# A nanobody interface on a colicin/pyocin immunity protein

A loop valine marks this site on the colicin immunity protein/pyocin immunity protein of Gammaproteobacteria, offering a nonpolar side chain just ahead of a cluster of acidic residues. The binder is a 115-residue nanobody. All structures and binding effects described here are inferred by computation, and none has been measured.

Target sequence: MNIQDEFKFLVSELLAVPDEVRETEILERLDYLSPDPEYTDYIYHSDEFVNEDGNFDLERYTIKVFSYKPTEFGGR

Starting nanobody: QVQLVESGGALVQPGGSLRLSCAASGFTVSDHPMRWYRQAPGKEREWVAGMNRFPGMNSYEDSVKGRFTISRDDARNTVYLQMNSLKPEDTAVYYCNVKLGGTYWGQGTQVTVSS

Computed backbone of the complex, before any changes:
């Protein structure tokens, strides 16, 4: 399983609200895998990836996270 | 004044059904992850089910999958656990739970499944 597939699988499990111990375990692993340090903001503090039916667009979210570009490129 | 009040527990025969309610106050249930736990006599409290604000994204402990359904009524600020095909091993005190900086529990409701 590549990094993006593992990330997507773990986010899918996270969004389904597992046991709190498992939730912590998932978040620690996602922190390691994610190129975007603010990846949780799209889940908890944004509706950007929420479809008209109220469901989360996991595919589009994952693409956004793995397209992350650090601001140092723009600030040089 | 976060408060959770469980109700609906009863004595029921194997194969029966119950719906538990978790009435919440001091927060909005649709804004936070909500969980059900249960504790059988002499055992540790175990997680049963969870839900968030996204419809269709719920989790269940393996032994209850296909038999239990978590849901909510946003107008009543209440979370439910529909329990079908009940078995003696489902006998426990059932608790709902929310985490809002601190962890809050209700007082629990007793479910007893006995022939």
């Amino acid at each position: 399983m590549n990094i993006q597939d593992e990330f997507k699988f773990l986010v899918s499990e996270l969004l389904a609200v597992p046991d709190e111990v498992r939730e912590t375990e998932i978040l620690e692993r996602l922190d390691y895998l994610s190129p975007d340090p603010e990846y949780t903001d799209y889940i908890y503090h944004s509706d950007e990836f929420v479809n008209e039916d109220g469901n989360f667009d996991l595919e589009r979210y994952t693409i956004k996270v793995f397209s992350y570009k650090p601001t140092e490129f723009g600030g040089r | 004044q976060v408060q959770l009040v469980e109700s609906g527990g009863a004595l029921v025969q194997p194969g029966g059904s119950l719906r538990l309610s978790c009435a919440a106050s001091g927060f909005t249930v649709s804004d936070h992850p909500m969980r059900w736990y249960r504790q059988a006599p002499g055992k540790e409290r175990e997680w049963v089910a969870g839900m968030n604000r996204f419809p269709g994204m719920n989790s269940y402990e393996d032994s209850v999958k296909g038999r239990f359904t978590i849901s909510r009524d946003d107008a009543r600020n209440t979370v439910y656990l529909q329990m079908n095909s009940l078995k003696p091993e489902d006998t426990a005190v059932y608790y709902c739970n929310v985490k809002l900086g601190g962890t809050y529990w209700g007082q629990g409701t007793q479910v007893t499944v006995s022939s």

Numbering runs sequentially along each chain and follows no antibody scheme. The valine, target Val17, initially lies against binder Pro33 and Arg35 in CDR1 and Asn52 in CDR2. The binder's framework contributes Tyr37 and Trp47 at target Asp19, while the rest of CDR2 reaches target Leu15, Ala16, Asp47 and Phe56, among others.

## CDR1 and the contacts around target Ala16

Trial 1 puts tyrosine in place of binder Arg35 and phenylalanine in place of Met57. After these replacements, the binder is predicted to bind far more loosely. Arg35 had formed a salt bridge with target Glu23 and a hydrogen bond to the Pro18 backbone, while Met57 touched target Leu15. The variant has no reliable modelled position. Losing the charge pair is a plausible cause, but the two effects cannot be separated.

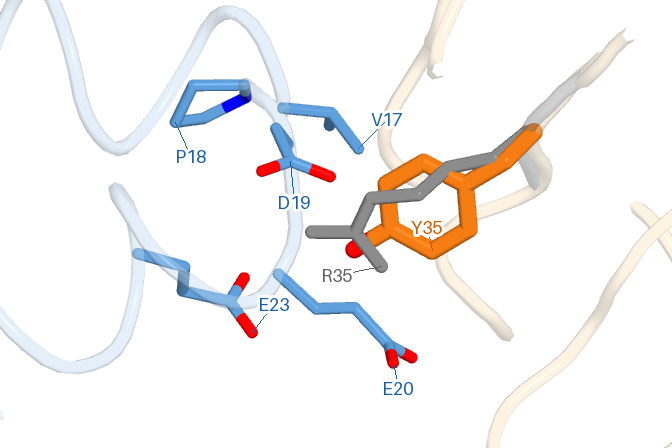
Tyrosine (orange) in place of binder Arg35 (gray), overlaid on the earlier pose, with target Val17, Pro18, Glu20 and Glu23 in blue. In every panel, a dashed line is a polar contact in that particular model; some don't hold up in repeat predictions, and the text doesn't count them.

Trial 2 places alanine at binder Met34, proline at Asn58 and alanine at Ser59. According to the prediction, this makes the binder worse at holding the target. Met34 and Asn58 only grazed the target, whereas Ser59 hydrogen-bonded to the target Ala16 backbone through both main chain and side chain. No dependable complex emerges. The missing hydroxyl or a backbone constrained by proline could contribute.

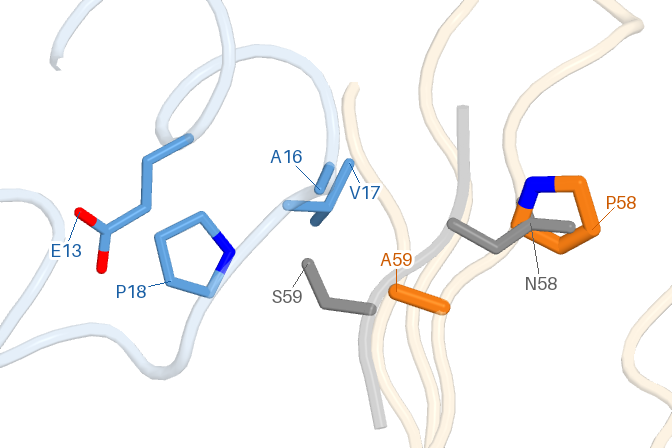
Alanine in place of binder Ser59 and proline in place of Asn58, near target Ala16 and Val17.

Trial 3 has isoleucine in place of binder Arg53, valine in place of Ser59 and arginine in place of Asn97. For this variant, we'd expect binding far weaker than that of the starting design, which remains the best design so far. Isoleucine cannot reproduce Arg53's salt bridge to target Asp47 or its hydrogen bonds to the target backbone at Ile43 and Ser46. Valine also removes the Ser59 hydroxyl, while Asn97 in CDR3 had little contact to lose. The new arrangement is uncertain.

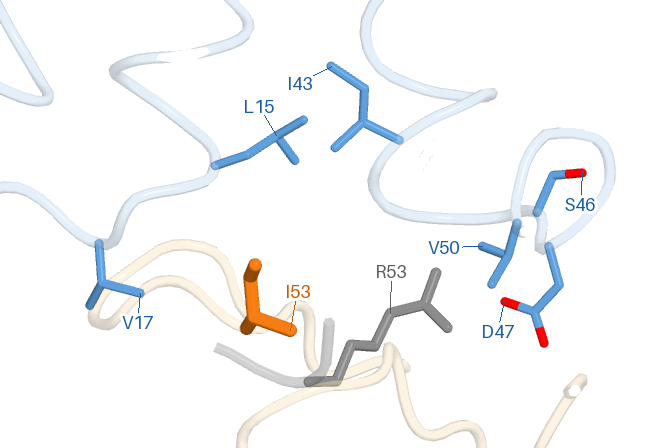
Isoleucine in place of binder Arg53, with target Ile43, Ser46 and Asp47.

Trial 4 uses tyrosine in place of binder Met57 and lysine in place of Asn58. When these are introduced, predicted binding improves, and both are carried forward. Where methionine touched only target Leu15, tyrosine covers the helical Ser12, Leu15 and Ala16 and hydrogen-bonds to the target Phe56 backbone. Binder Lys58 stays peripheral, and Pro55 loses contact with target Gly54. A ring with a polar tip seems suited to this surface, although the gain belongs to the pair.

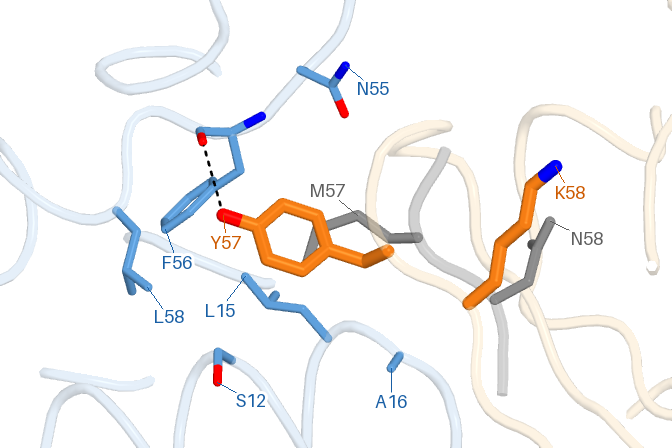
Tyrosine in place of binder Met57 and lysine in place of Asn58, with target Ser12, Leu15, Ala16 and Phe56.

## The CDR2 tip and its flanks

Trial 5 puts glutamine in place of binder Arg53, serine in place of Phe54 and tryptophan in place of Tyr57. This variant is expected to bind far less avidly than the best design so far. It gives up the charge that paired with target Asp47, the ring that rested on target Leu15, Val50, Asn55 and Phe56, and the tyrosine hydroxyl. Without a trustworthy pose, any of these losses could be responsible.

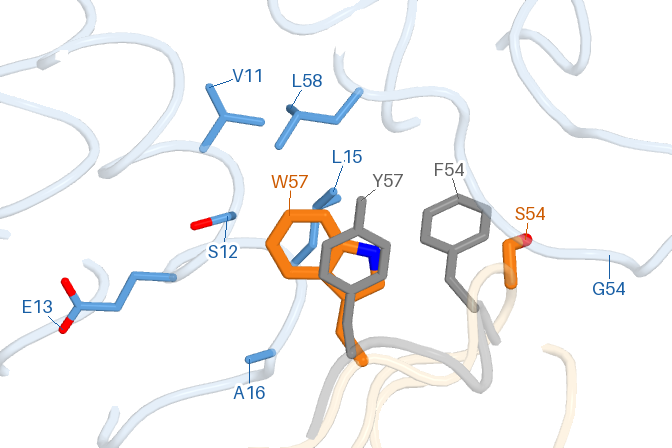
Tryptophan in place of binder Tyr57 and serine in place of Phe54, overlaid on the earlier pose, with target Ser12, Leu15 and Ala16.

Trial 6 has aspartate in place of binder Pro55 and valine in place of Lys99. After these replacements, the binder is computed to bind far more loosely. Pro55 had leaned on target Asn55, while Lys99 in CDR3 only brushed target Glu20. The variant cannot be placed reliably. Both changes make the binder more negative, which may suit this acidic site poorly.

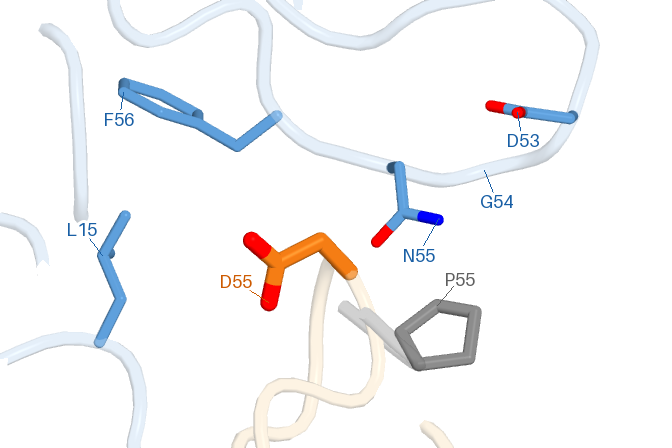
Aspartate in place of binder Pro55, overlaid on the earlier pose, with target Asp53, Gly54 and Asn55.

Trial 7 combines aspartate in place of binder Arg35, asparagine in place of Lys58 and glutamate in place of Ser59. According to the prediction, these make the binder far worse at holding the target. Lys58 hardly met the target, but the other replacements put acids where Arg35 paired with target Glu23 and Ser59 fitted against target Ala16. Repulsion and crowding are plausible, though no convincing structure is available to check them.

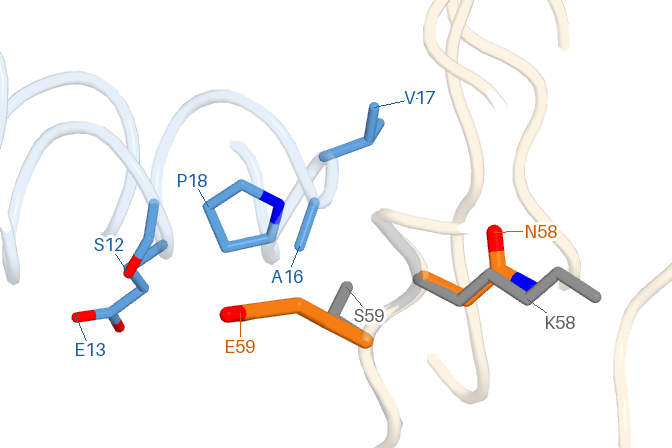
Glutamate in place of binder Ser59 and asparagine in place of Lys58, overlaid on the earlier pose, with target Ala16 and Val17.

Trial 8 tests tryptophan in place of binder Asn52. For this variant, we'd expect binding far stronger than that of the best design so far, and the replacement is kept. Asparagine had touched target Val17 and hydrogen-bonded to the Leu15 backbone. The indole instead lies against target Ile43 and Tyr44, both helical. Burying this nonpolar surface apparently outweighs the lost hydrogen bonds, including those from binder Arg53 to target Ile43 and from binder Ser59 to target Val17.

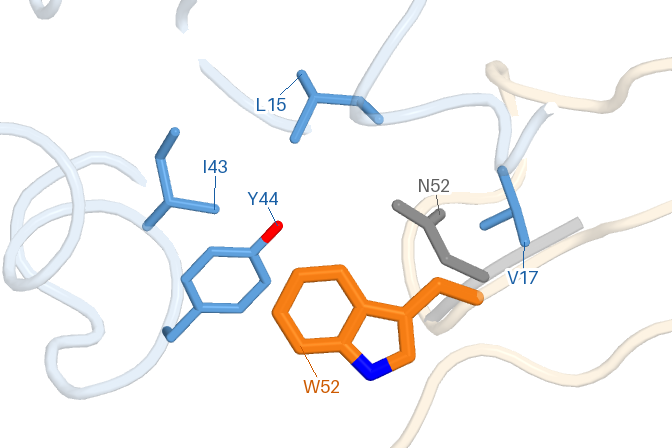
Tryptophan in place of binder Asn52, with target Leu15, Val17, Ile43 and Tyr44.

Trial 9 brings alanine in place of binder Met51, leucine in place of Phe54 and alanine in place of Tyr57. When these enter the best design so far, modelled binding is greatly weakened. Met51 was marginal to the interface, but the two rings covered target Leu15 and its surroundings. Smaller side chains probably leave that patch poorly filled, although the variant's position is unresolved.

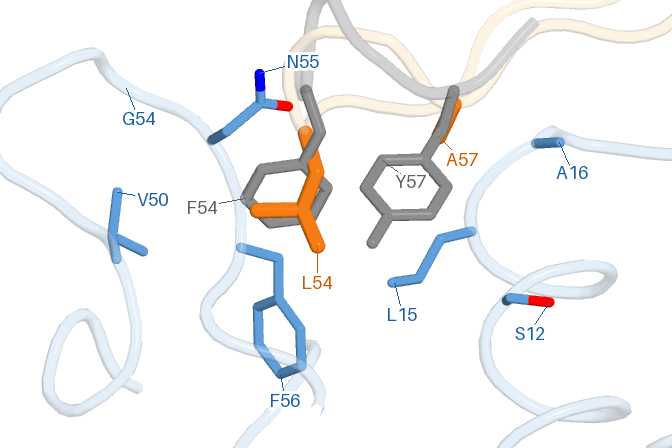
Leucine in place of binder Phe54 and alanine in place of Tyr57, overlaid on the earlier pose, with target Leu15, Val50 and Phe56.

Trial 10 puts tryptophan in place of binder Phe54, arginine in place of Ser59 and glutamate in place of Lys99. This variant is predicted to bind far less avidly than the best design so far. Larger side chains must now fit where Phe54 met target Val50 and Phe56 and where Ser59 met target Ala16, and a charge is reversed near target Glu20. No credible pose distinguishes crowding from repulsion.

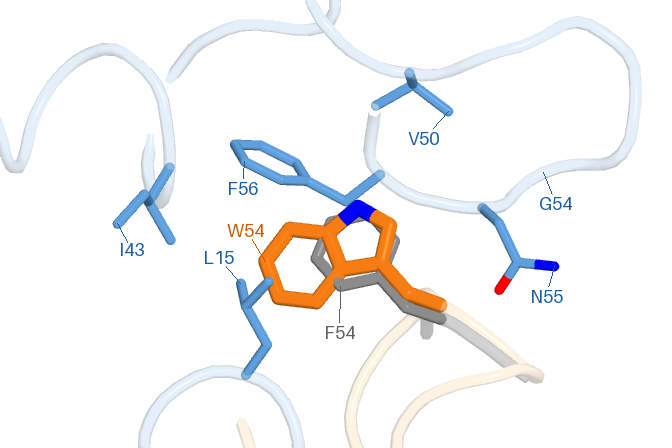
Tryptophan in place of binder Phe54, with target Leu15, Val50, Asn55 and Phe56.

## Along the target backbone at Ala16, Asn55 and Phe56

Trial 11 has leucine in place of binder Thr28, glycine in place of Ser59 and arginine in place of Gly102. After these replacements, the binder is predicted to bind tighter, and all three are carried forward. Positions 28 in CDR1 and 102 in CDR3 make no persistent target contact before or after. Gly59 keeps only the main-chain hydrogen bond with target Ala16, while binder Tyr37 regains a hydrogen bond to target Asp19 and binder Trp47 gains one to the target Val17 backbone. Glycine may let the framework settle closer, but its contribution is not isolated.

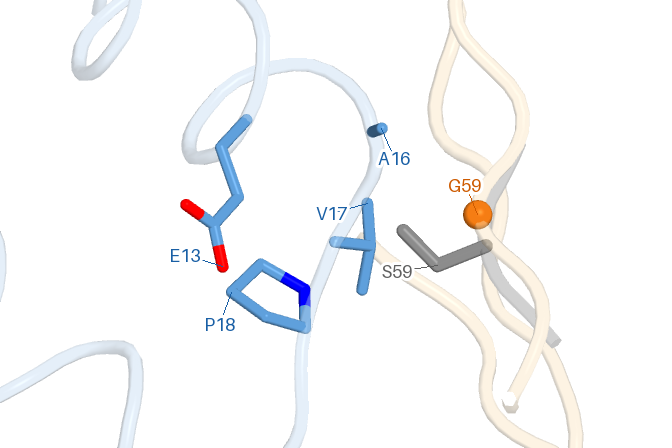
Glycine in place of binder Ser59, with target Ala16, Val17 and Pro18.

Trial 12 tests aspartate in place of binder Pro55 by itself. According to the prediction, this makes the binder far worse at holding the target. Proline had rested on target Asn55, and the variant finds no well-defined position. Aspartate may loosen the CDR2 turn or repel nearby target Asp53. This replacement alone could therefore account for trial 6.

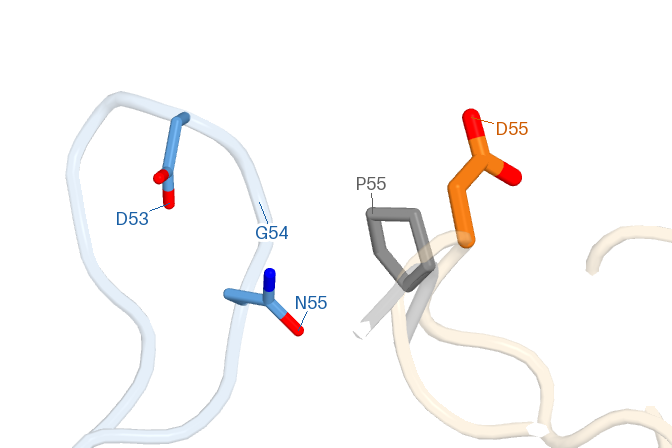
Aspartate in place of binder Pro55, overlaid on the earlier pose, beside target Asp53, Gly54 and Asn55.

Trial 13 puts serine in place of binder Tyr57. For this variant, we'd expect binding weaker than that of the best design so far. Serine still touches target Leu15 but loses Ser12, Ala16 and Phe56, including the backbone hydrogen bond. Binder Arg35 also loses a salt bridge it had acquired with target Glu20, and binder Phe54 leaves target Val50. New contacts from binder Tyr37, Arg53 and Pro55 apparently do not compensate.

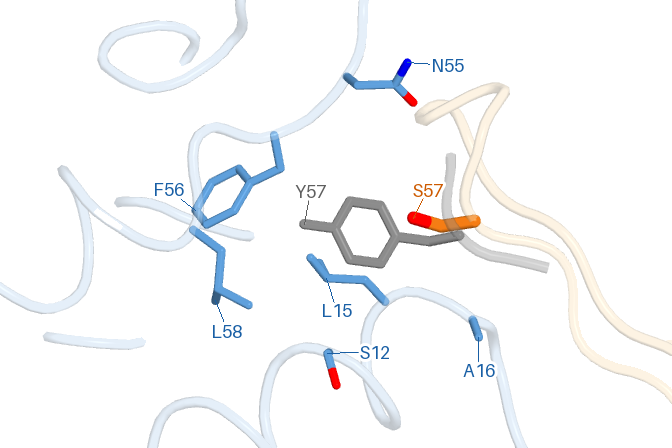
Serine in place of binder Tyr57, with target Ser12, Leu15, Ala16 and Phe56.

Trial 14 tries phenylalanine in place of binder Tyr57. When it is introduced, predicted binding is greatly weakened. The ring retains target Leu15 and Phe56 but loses Ser12, Ala16 and the hydrogen bond. Despite some gains elsewhere, binder Pro33 leaves target Val17, and binder Phe54 leaves target Leu15 and Asn55. The hydroxyl may thus help to position the ring and its neighbours. The contacts do not clearly explain why phenylalanine fares worse than serine.

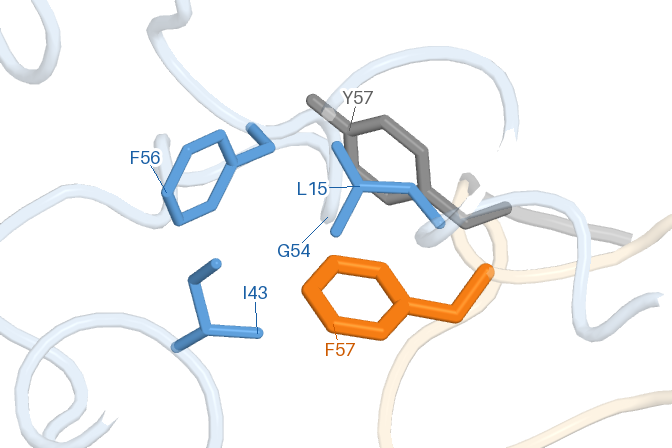
Phenylalanine in place of binder Tyr57, with the earlier binder overlaid on the new pose, near target Leu15 and Phe56.

## The surface between target Val17 and Tyr44

Trial 15 has methionine in place of binder Trp52. This variant is expected to bind less avidly than the best design so far. Methionine keeps target Ile43 and Tyr44 and adds Leu15 and Val17, yet binder Phe54, Pro55 and Gly56 all lose their hold on target Asn55. A broad, rigid ring may support the loop better than a flexible chain that touches more residues.

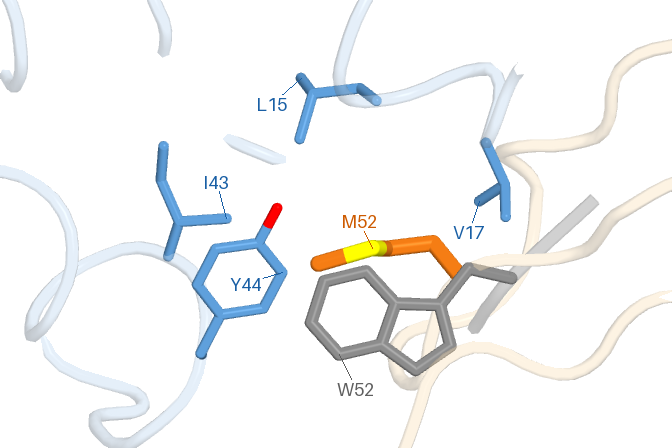
Methionine in place of binder Trp52, with target Leu15, Val17, Ile43 and Tyr44.

Trial 16 combines phenylalanine in place of binder Pro33, lysine in place of Arg35 and phenylalanine in place of Lys58. After these replacements, the binder is predicted to bind far more loosely. Pro33 had fitted against target Val17, Arg35 linked the target Pro18 backbone with Glu20 and Glu23, and Lys58 was peripheral. Lysine may be unable to span arginine's partners, or a ring at position 33 may crowd the valine. The modelled complex is too uncertain to decide.

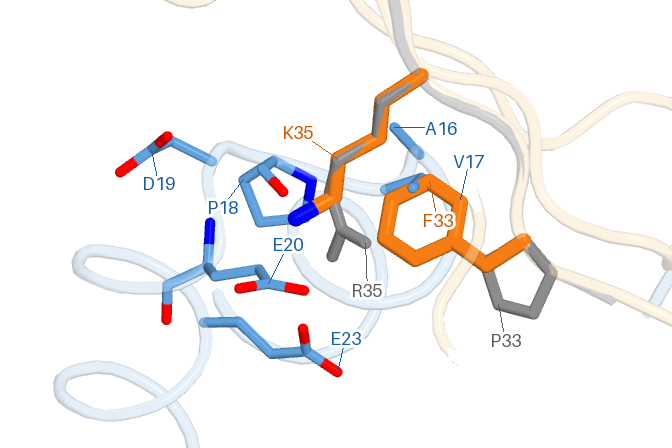
Lysine in place of binder Arg35 and phenylalanine in place of Pro33, overlaid on the earlier pose, with target Val17, Pro18, Glu20 and Glu23.

## The interface as a whole

The best design overall comes from trial 11 and differs from the start by Leu28, Trp52, Tyr57, Lys58, Gly59 and Arg102. Its interface is modelled with confidence, and its predicted binding is far better than the starting nanobody's.

Final nanobody: QVQLVESGGALVQPGGSLRLSCAASGFLVSDHPMRWYRQAPGKEREWVAGMWRFPGYKGYEDSVKGRFTISRDDARNTVYLQMNSLKPEDTAVYYCNVKLGRTYWGQGTQVTVSS

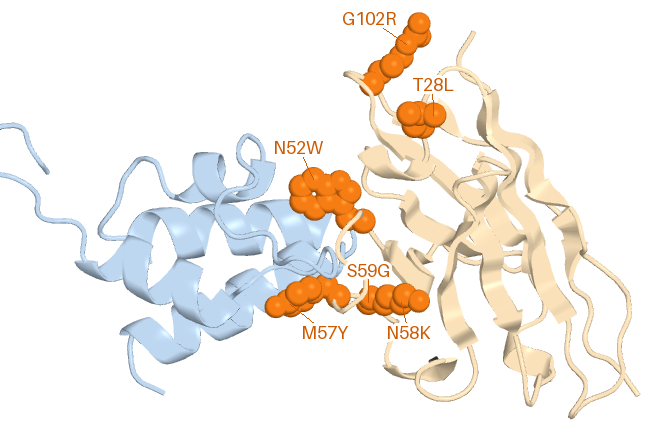
The final complex, with the target in pale blue, the binder in pale orange and side chains that differ from the start as orange spheres.

The predictions favor an aromatic CDR2. Single replacements support tryptophan at binder position 52 against target Ile43 and Tyr44, tyrosine at 57 across target Leu15 and towards the Phe56 backbone, and proline over aspartate at 55. Combined replacements suggest, less firmly, keeping binder Phe54 on the nonpolar patch, compact Pro33 at target Val17 and glycine at 59 beside target Ala16. They also point to arginine at 35 for target Glu20 and Glu23, and at 53 for target Asp47. Binder Tyr37 and Trp47 hold the loop around target Asp19 but are never varied.

The predictions disfavor removing the hydroxyl or ring of binder Tyr57 and exchanging Trp52 for asparagine or methionine. Every variant that adds an acid also fares poorly, so negative charge facing this acidic site appears best avoided.